# Designing a minibinder for an MPN domain-containing protein from Thermoplasmata

Target sequence: MCLKINKKVPKRERPKPGGSVRAIRKDALRLMLESSRGSLPNEFGGILRAYDGIITEVMVLPGTEQGARAALFRFSNLPSDRSVVGTVHSHPSGNYWPSGADLELFDRFGSIHLICGHPFTIDSWQAYDGRGRPRRIEVIP

Starting binder: QTVDELERELRREVRKRGNDRQLERSVRQFRETYKEMSGKESEKELKQYAKLMIKIVKRFRERRQ

Computed backbone of the complex, before any changes:
Amino acid sequence: MCLKINKKVPKRERPKPGGSVRAIRKDALRLMLESSRGSLPNEFGGILRAYDGIITEVMVLPGTEQGARAALFRFSNLPSDRSVVGTVHSHPSGNYWPSGADLELFDRFGSIHLICGHPFTIDSWQAYDGRGRPRRIEVIP
Amino acid sequence: QTVDELERELRREVRKRGNDRQLERSVRQFRETYKEMSGKESEKELKQYAKLMIKIVKRFRERRQ
């Protein structure tokens, strides 16, 4: 019988807003993908919220004919709380690679950014940091 | 069809899923965004946003089945 050294872990009473993002809930990802499909032929744009480093919510923005970047710039000041970590938008063409304009957006709005592309299945997306470098994040239930 | 009627339709569609937390959060977030729009955007834009949300909720529900 060895000694169990446990429990310097404090009791967690509430999720902490934000954090270094490492994961996304599957239901939030599915909402992003369905929002992307529902916005066609327009791009979908949204704002990501996380708690304890886990993206749990997407705020769907009003669409514009000028695309998701225009919507994000237009509505970027709606969310002001610490849970906001970044953005998501869709590329109807299926290309998940950020454009130069996307990189400018990423530099301004948070530390994590997702692009969803056609065919908008559970694998049809990619995450990036604020400098446009690919990030790997885990999909959790 | 008025914006109020569309908002009621959205709530009805979310209720069809029972207590789906993601959809309930989406309605709350729609209301927050809608408030910010309603002093700044046309009624046409508000209706388009409401219709988008209804479409998304319907699609999200169908994919879960």

All structures and binding effects here are computed; none is measured.

## Design 1

The binder takes two swaps, glutamate 36 to alanine and phenylalanine 60 to tyrosine. Glu36 lies against target Leu78, and Phe60 against Arg30 and Leu31. Together they improve predicted binding, and this becomes the working design. Ala36 keeps its contact without putting a charge beside leucine, while Tyr60 adds target Glu34 and a hydrogen bond to the Asp27 backbone. Either could be responsible.

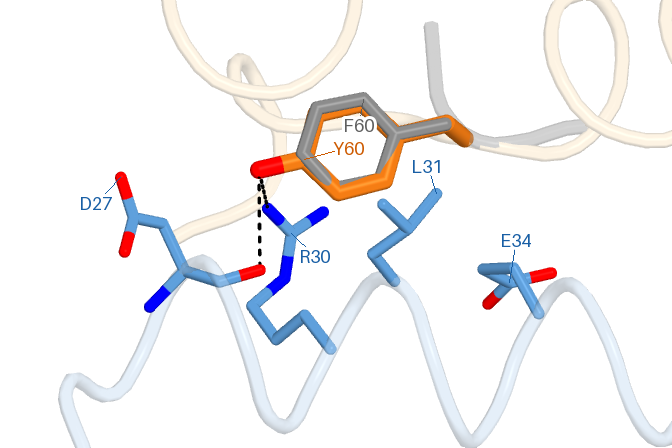
Phenylalanine 60 to tyrosine (old side chain gray, new orange), with target Asp27, Arg30, Leu31 and Glu34 in blue. In every panel, a dashed line is a polar contact in that particular model; only those that persist from model to model count as bonds in the text.

## Design 2

Next is isoleucine 56 to proline, in the binder's third helix, where Ile56 rests on target Ser35 and Val60. This binder is predicted to stick far worse than the working design, and no reliable complex emerges. Proline lacks a backbone NH and probably disrupts the helix.

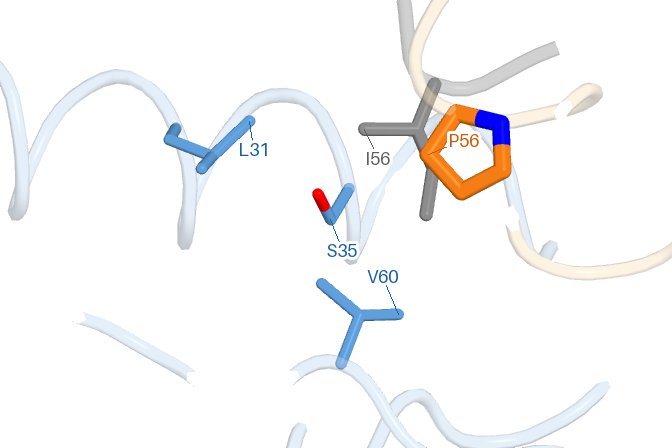
Isoleucine 56 to proline, with target Leu31, Ser35 and Val60.

## Design 3

Glutamine 29 to glutamate comes with glutamate 45 to asparagine. Gln29 hydrogen-bonds to target Glu57 and the Met59 backbone; Glu45 pairs with Arg74. The variant is predicted to bind about as tightly, so the working design stands. Glu29 only grazes target Arg49 and Asn45 makes no lasting contact, suggesting that the original polar links contribute little.

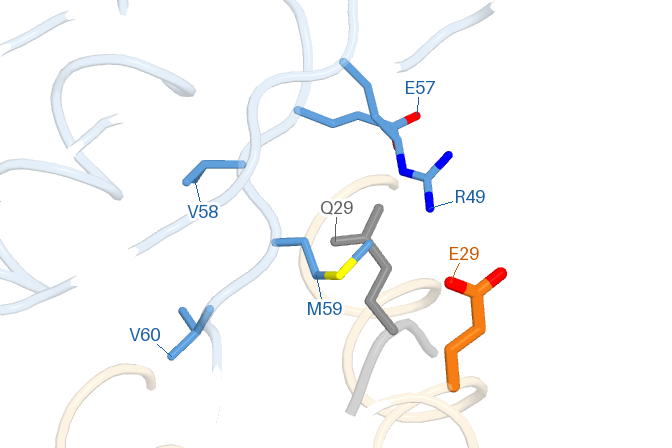
Glutamine 29 to glutamate, with target Arg49, Glu57 and Met59.

## Design 4

The swap is glutamine 22 to leucine, in the second helix, where Gln22 touches target Asp27 and Ala28 and hydrogen-bonds to Asp27 and the Thr56 backbone. Predicted affinity rises, and Leu22 joins the working design. It lies against target Asp27 and Leu31, so covering nonpolar surface appears to be worth more here than the hydrogen bonds.

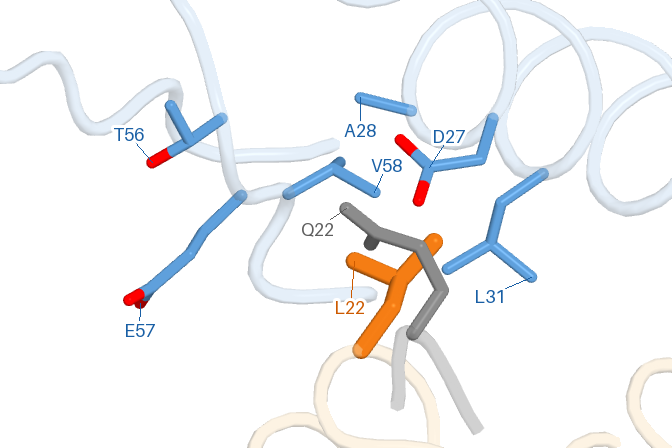
Glutamine 22 to leucine, with target Asp27, Ala28, Leu31 and Thr56.

## Design 5

This design combines glutamate 41 to lysine, isoleucine 56 to phenylalanine and arginine 64 to tyrosine. The old residues contact target Arg74, Ser35 and Arg30, respectively. The computed effect is strongly unfavorable, leaving no trustworthy binding pose. Phe56 may be too bulky, or Lys41 may repel Arg74, but the three swaps cannot be separated.

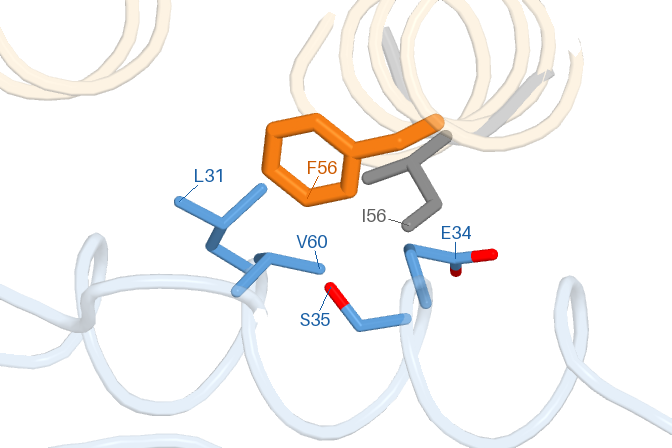
Isoleucine 56 to phenylalanine, laid onto the earlier pose, with target Leu31, Glu34, Ser35 and Val60.

## Design 6

Here we have leucine 22 to valine, beside target Asp27 and Leu31, and glutamine 29 to tyrosine, beside Glu57 and Met59. With both made, recognition is expected to continue essentially unaltered, and neither is kept. Val22 holds its contacts and adds target Ala28, while Tyr29 spreads across Met59, Val60, Leu61 and Pro79. The contacts don't explain why this broader coverage brings no gain.

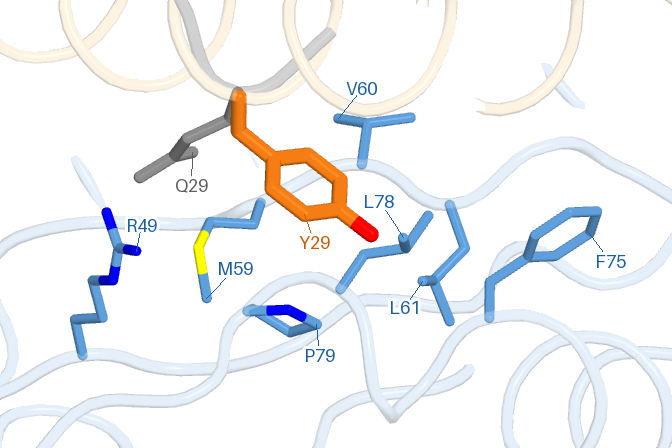
Glutamine 29 to tyrosine, with target Met59, Val60, Leu61 and Pro79.

## Design 7

Leucine 52 to serine and methionine 53 to leucine alter neighbors that touch target Ser39 and Val60, respectively. The pair severely impairs predicted binding. Leu53 still reaches Val60, but Ser52 loses contact and the binder shifts. A smaller, polar residue at 52 and a branched one at 53 could each unsettle the helix's seating.

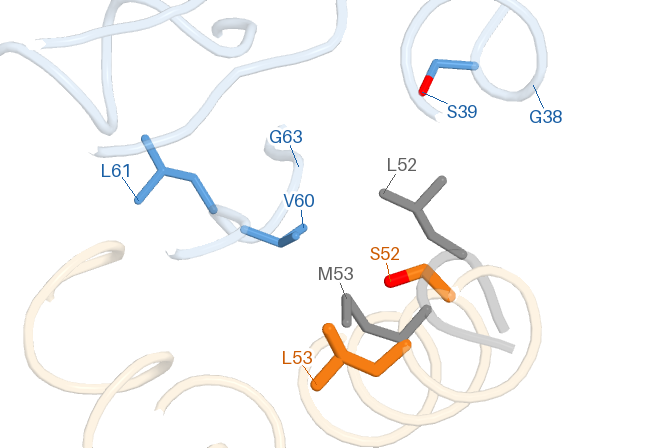
Leucine 52 to serine and methionine 53 to leucine, with target Gly38, Ser39 and Val60.

## Design 8

The lone swap is arginine 59 to threonine. Arg59 lies along target Glu34 and Arg37, forming a salt bridge with the former. In the prediction, this binder sticks far worse than the working design. Thr59 hardly reaches Glu34, and several second-helix contacts disappear. Threonine is probably too short, and its beta branch suits helices poorly.

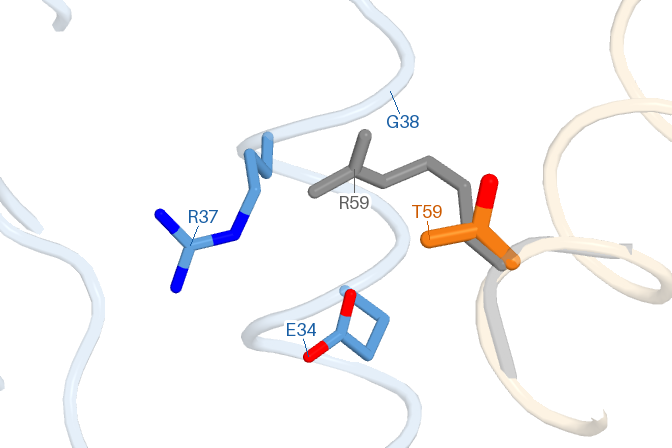
Arginine 59 to threonine, with target Glu34, Arg37 and Gly38.

## Design 9

The swaps are tyrosine 49 to tryptophan, lysine 55 to alanine and arginine 64 to histidine. Tyr49 touches target Leu61 and Pro62 and hydrogen-bonds to the Val60 backbone; Lys55 bonds to the Gly38 backbone; Arg64 touches Arg30. The variant is predicted to bind less tightly and is dropped. His64 gains a hydrogen bond to target Glu34, but both backbone bonds vanish and the second helix loses contacts with Pro62 and Leu78, which may outweigh it.

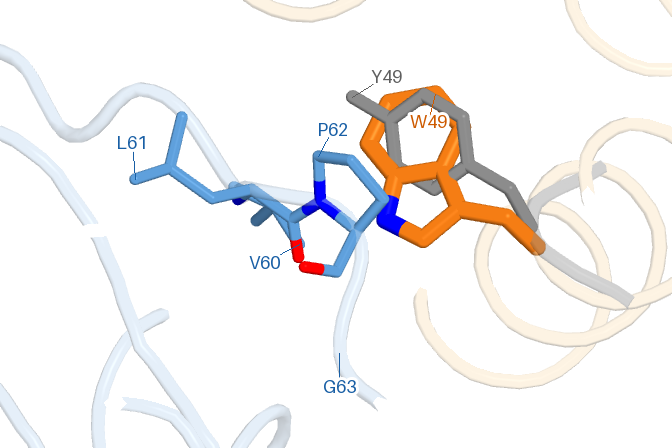
Tyrosine 49 to tryptophan, with target Val60, Leu61 and Pro62.

## Design 10

Serine 26 to asparagine, glutamine 29 to phenylalanine and arginine 63 to serine arrive together. Ser26 only brushes target Leu31 and Val58, Gln29 bonds to Glu57 and Met59, and Arg63 pairs with Glu34 near Arg37. Modelled affinity rises, and all three enter the working design.

Asn26 hydrogen-bonds to the backbone of target Val58 and Val60, as an amide can along a strand edge. Phe29 covers Met59, Val60, Leu61 and Pro79, while Ser63 bonds to Arg30 and removes a positive charge near Arg37. Tyr29 covered the same patch without net gain, so the ring cannot simply take the credit.

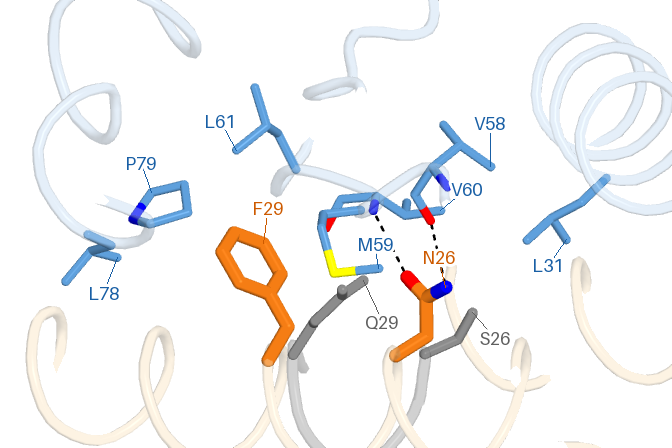
Serine 26 to asparagine and glutamine 29 to phenylalanine, with target Val58, Met59, Val60, Leu61 and Pro79.

## Design 11

Now come arginine 25 to glutamate and lysine 55 to arginine. Binder Arg25 pairs with target Glu57 near Arg49, and Lys55 bonds to the Gly38 backbone. The predicted effect is negligible, and neither is adopted. Arg55 preserves the backbone bond. Glu25 faces a like charge, but binder Arg21 now pairs with Glu57, perhaps compensating.

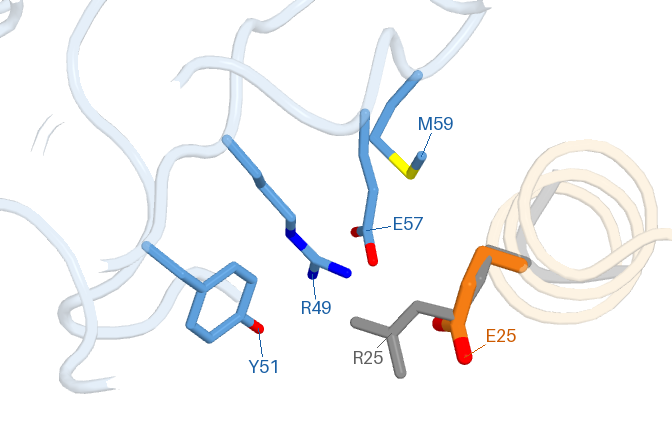
Arginine 25 to glutamate, with target Arg49, Glu57 and Met59.

## Design 12

This design has glutamate 41 to leucine, glutamate 45 to isoleucine and glutamine 65 to asparagine. Glu41 pairs with target Arg74, which Glu45 only skims, and Gln65 brushes Arg30. Recognition is predicted to carry on much as before, so the working design stays. None of the new residues holds a contact, suggesting that the Arg74 salt bridge is dispensable.

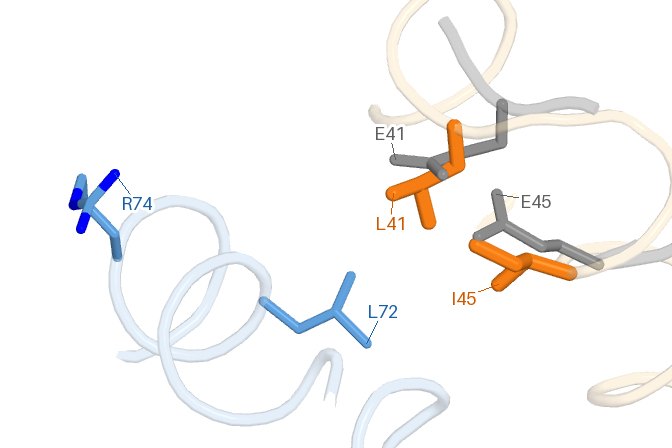
Glutamate 41 to leucine and glutamate 45 to isoleucine, with target Leu72 and Arg74.

## Design 13

Glutamate 45 to isoleucine, at the fringe of target Arg74, is paired with tyrosine 60 to phenylalanine, against Asp27, Arg30 and Leu31. They have no appreciable effect on computed binding and are not retained. Ile45 makes no stable contact, and Phe60 still covers Arg30 and Leu31. The ring probably matters more than the hydroxyl.

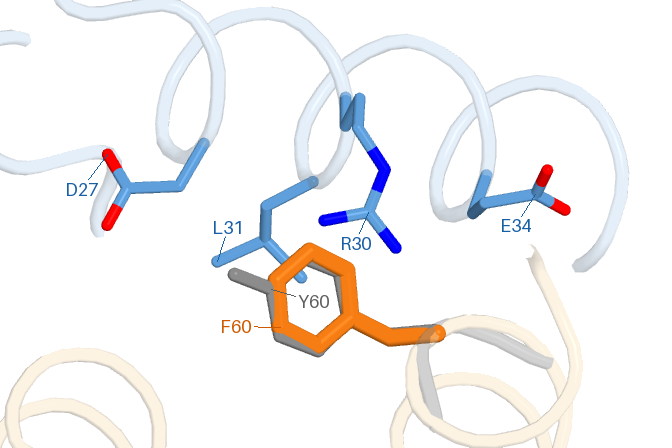
Tyrosine 60 to phenylalanine, with target Asp27, Arg30, Leu31 and Glu34.

## Design 14

Arginine 25 to leucine and arginine 59 to leucine replace the salt-bridge partners of target Glu57 and Glu34, alongside tyrosine 60 to phenylalanine over Arg30 and Leu31. This binder is expected to stick about as well as the working design, which stays. Leu25 touches Glu57, Phe60 holds its place, and Leu59 spans Glu34 and Arg37. Set beside threonine, this suggests that position 59 needs reach and helix compatibility more than charge.

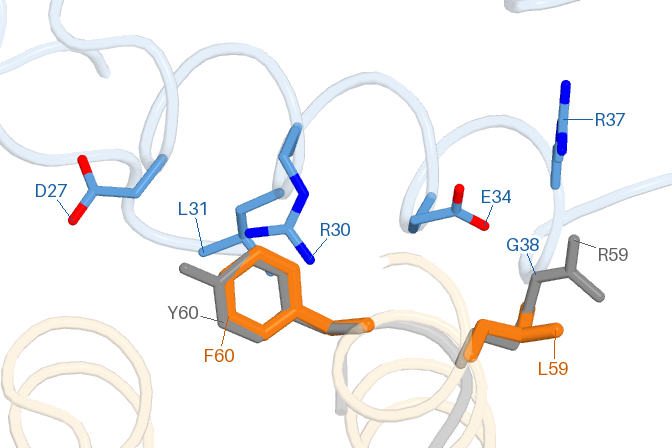
Arginine 59 to leucine and tyrosine 60 to phenylalanine, with target Arg30, Leu31, Glu34 and Arg37.

## Design 15

Arginine 17 to alanine changes a first-helix residue with no regular target contact, and methionine 37 to phenylalanine changes one touching target Pro62 and Phe75. The variant is predicted to bind about as tightly and is set aside. Ala17 stays clear, and Phe37 touches only Phe75, so the ring seems to offer nothing extra.

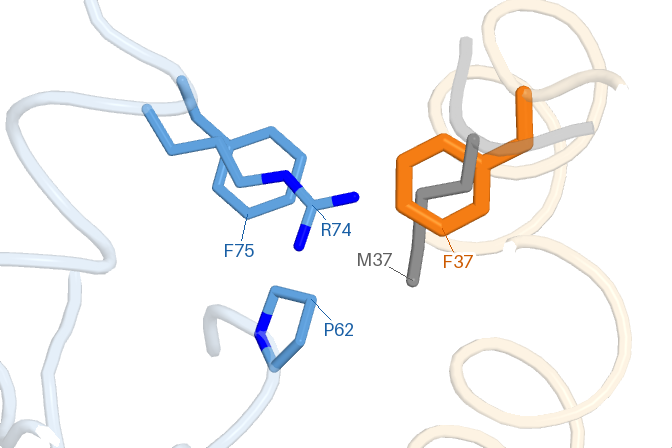
Methionine 37 to phenylalanine, with target Pro62, Arg74 and Phe75.

## Design 16

Glutamate 41 to glutamine neutralizes a partner of target Arg74. Predicted affinity stays about where it was, and Glu41 remains. Gln41 scarcely meets the arginine, again implying that this salt bridge adds little.

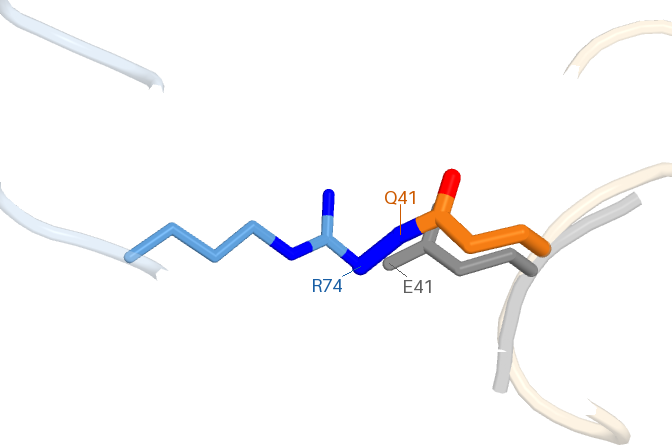
Glutamate 41 to glutamine, with target Arg74.

## Design 17

The swaps are arginine 17 to alanine, arginine 25 to valine and threonine 33 to isoleucine. Arg17 makes no steady contact, binder Arg25 pairs with target Glu57 near Arg49, and Thr33 sits against Pro62, Phe75 and Leu78. The predicted effect is favorable, and this becomes the working design.

Ala17 remains off the interface. Val25 touches target Glu57 and Met59 and removes a charge near Arg49. Ile33 meets the same three nonpolar residues as threonine, with hydrocarbon replacing the hydroxyl. That better match is a plausible source of the gain, though no design isolates it.

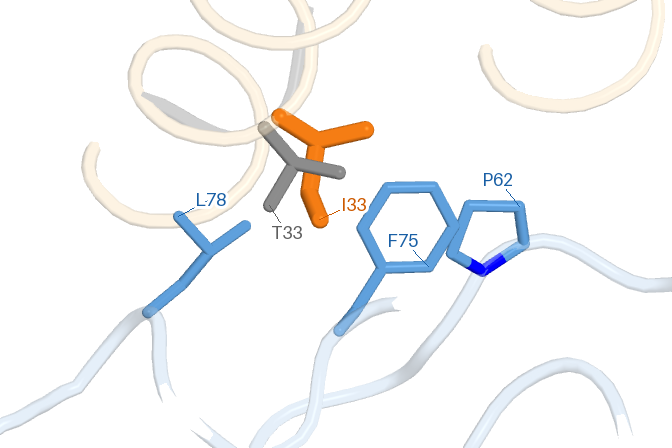
Threonine 33 to isoleucine, with target Pro62, Phe75 and Leu78.

## Design 18

Aspartate 4 to serine and serine 42 to asparagine alter residues without persistent target contacts. Recognition is expected to remain much the same, and neither is kept. Ser4 stays away and Asn42 just grazes target Arg74, so both probably lie too far out to matter.

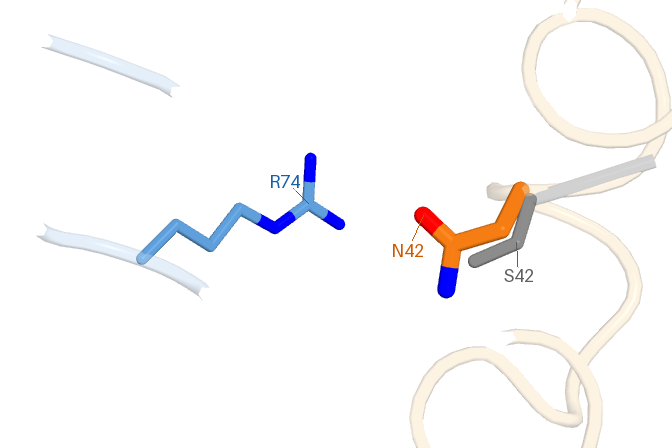
Serine 42 to asparagine, with target Arg74.

## Design 19

Asparagine 26 to aspartate changes the residue bonded to the backbone of target Val58 and Val60. The swap greatly impairs predicted binding and is discarded. Asp26 touches Met59 and keeps the Val60 bond but loses the one to Val58. Aspartate cannot donate a side-chain hydrogen bond, and since the original serine managed with little contact, burying a charge against the strand is probably much of the cost.

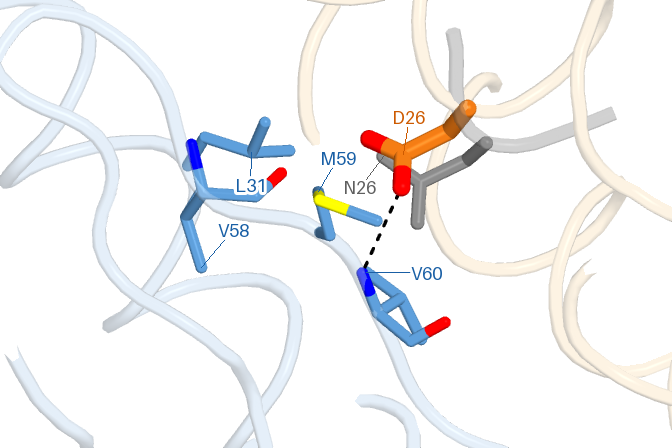
Asparagine 26 to aspartate, with target Leu31, Val58, Met59 and Val60.

## What the target wants

The best binder is design 17, which accumulates the swaps of designs 1, 4, 10 and 17. It is predicted to bind far better than the starting binder, with a confidently modelled interface.

Final binder: QTVDELERELRREVRKAGNDRLLEVNVRFFREIYKAMSGKESEKELKQYAKLMIKIVKRYRESRQ

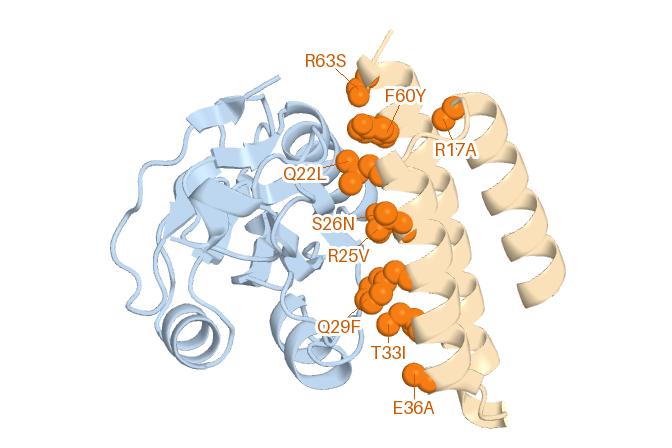
The final complex, with the target pale blue, the binder pale orange and side chains that differ from the start as orange spheres.

On the binder's second helix, the predictions favor mostly nonpolar side chains: Leu22 against target Leu31, Val25 and Phe29 over Met59 and its neighbors, and Ile33 and Met37 at the patch formed by Pro62, Phe75 and Leu78. Among them, position 26 wants a neutral amide to bond with the Val58 and Val60 backbone. Only Leu22 earned its place as a single swap.

On the third helix, they favor keeping Tyr49, Leu52, Met53 and Ile56 against the target's Val60 to Pro62 stretch and Ser35 and Ser39, although the evidence comes mostly from combined swaps. Position 59 wants enough length to span target Glu34 and Arg37, as arginine or leucine does, and position 60 is served by either tyrosine or phenylalanine over Arg30 and Leu31.

Salt bridges to target Arg74, and from binder position 25 to Glu57, appear optional. The predictions argue most clearly against aspartate at 26, proline at 56 and threonine at 59, and suggest caution with added bulk at 49 or 56 and a small polar residue at 52.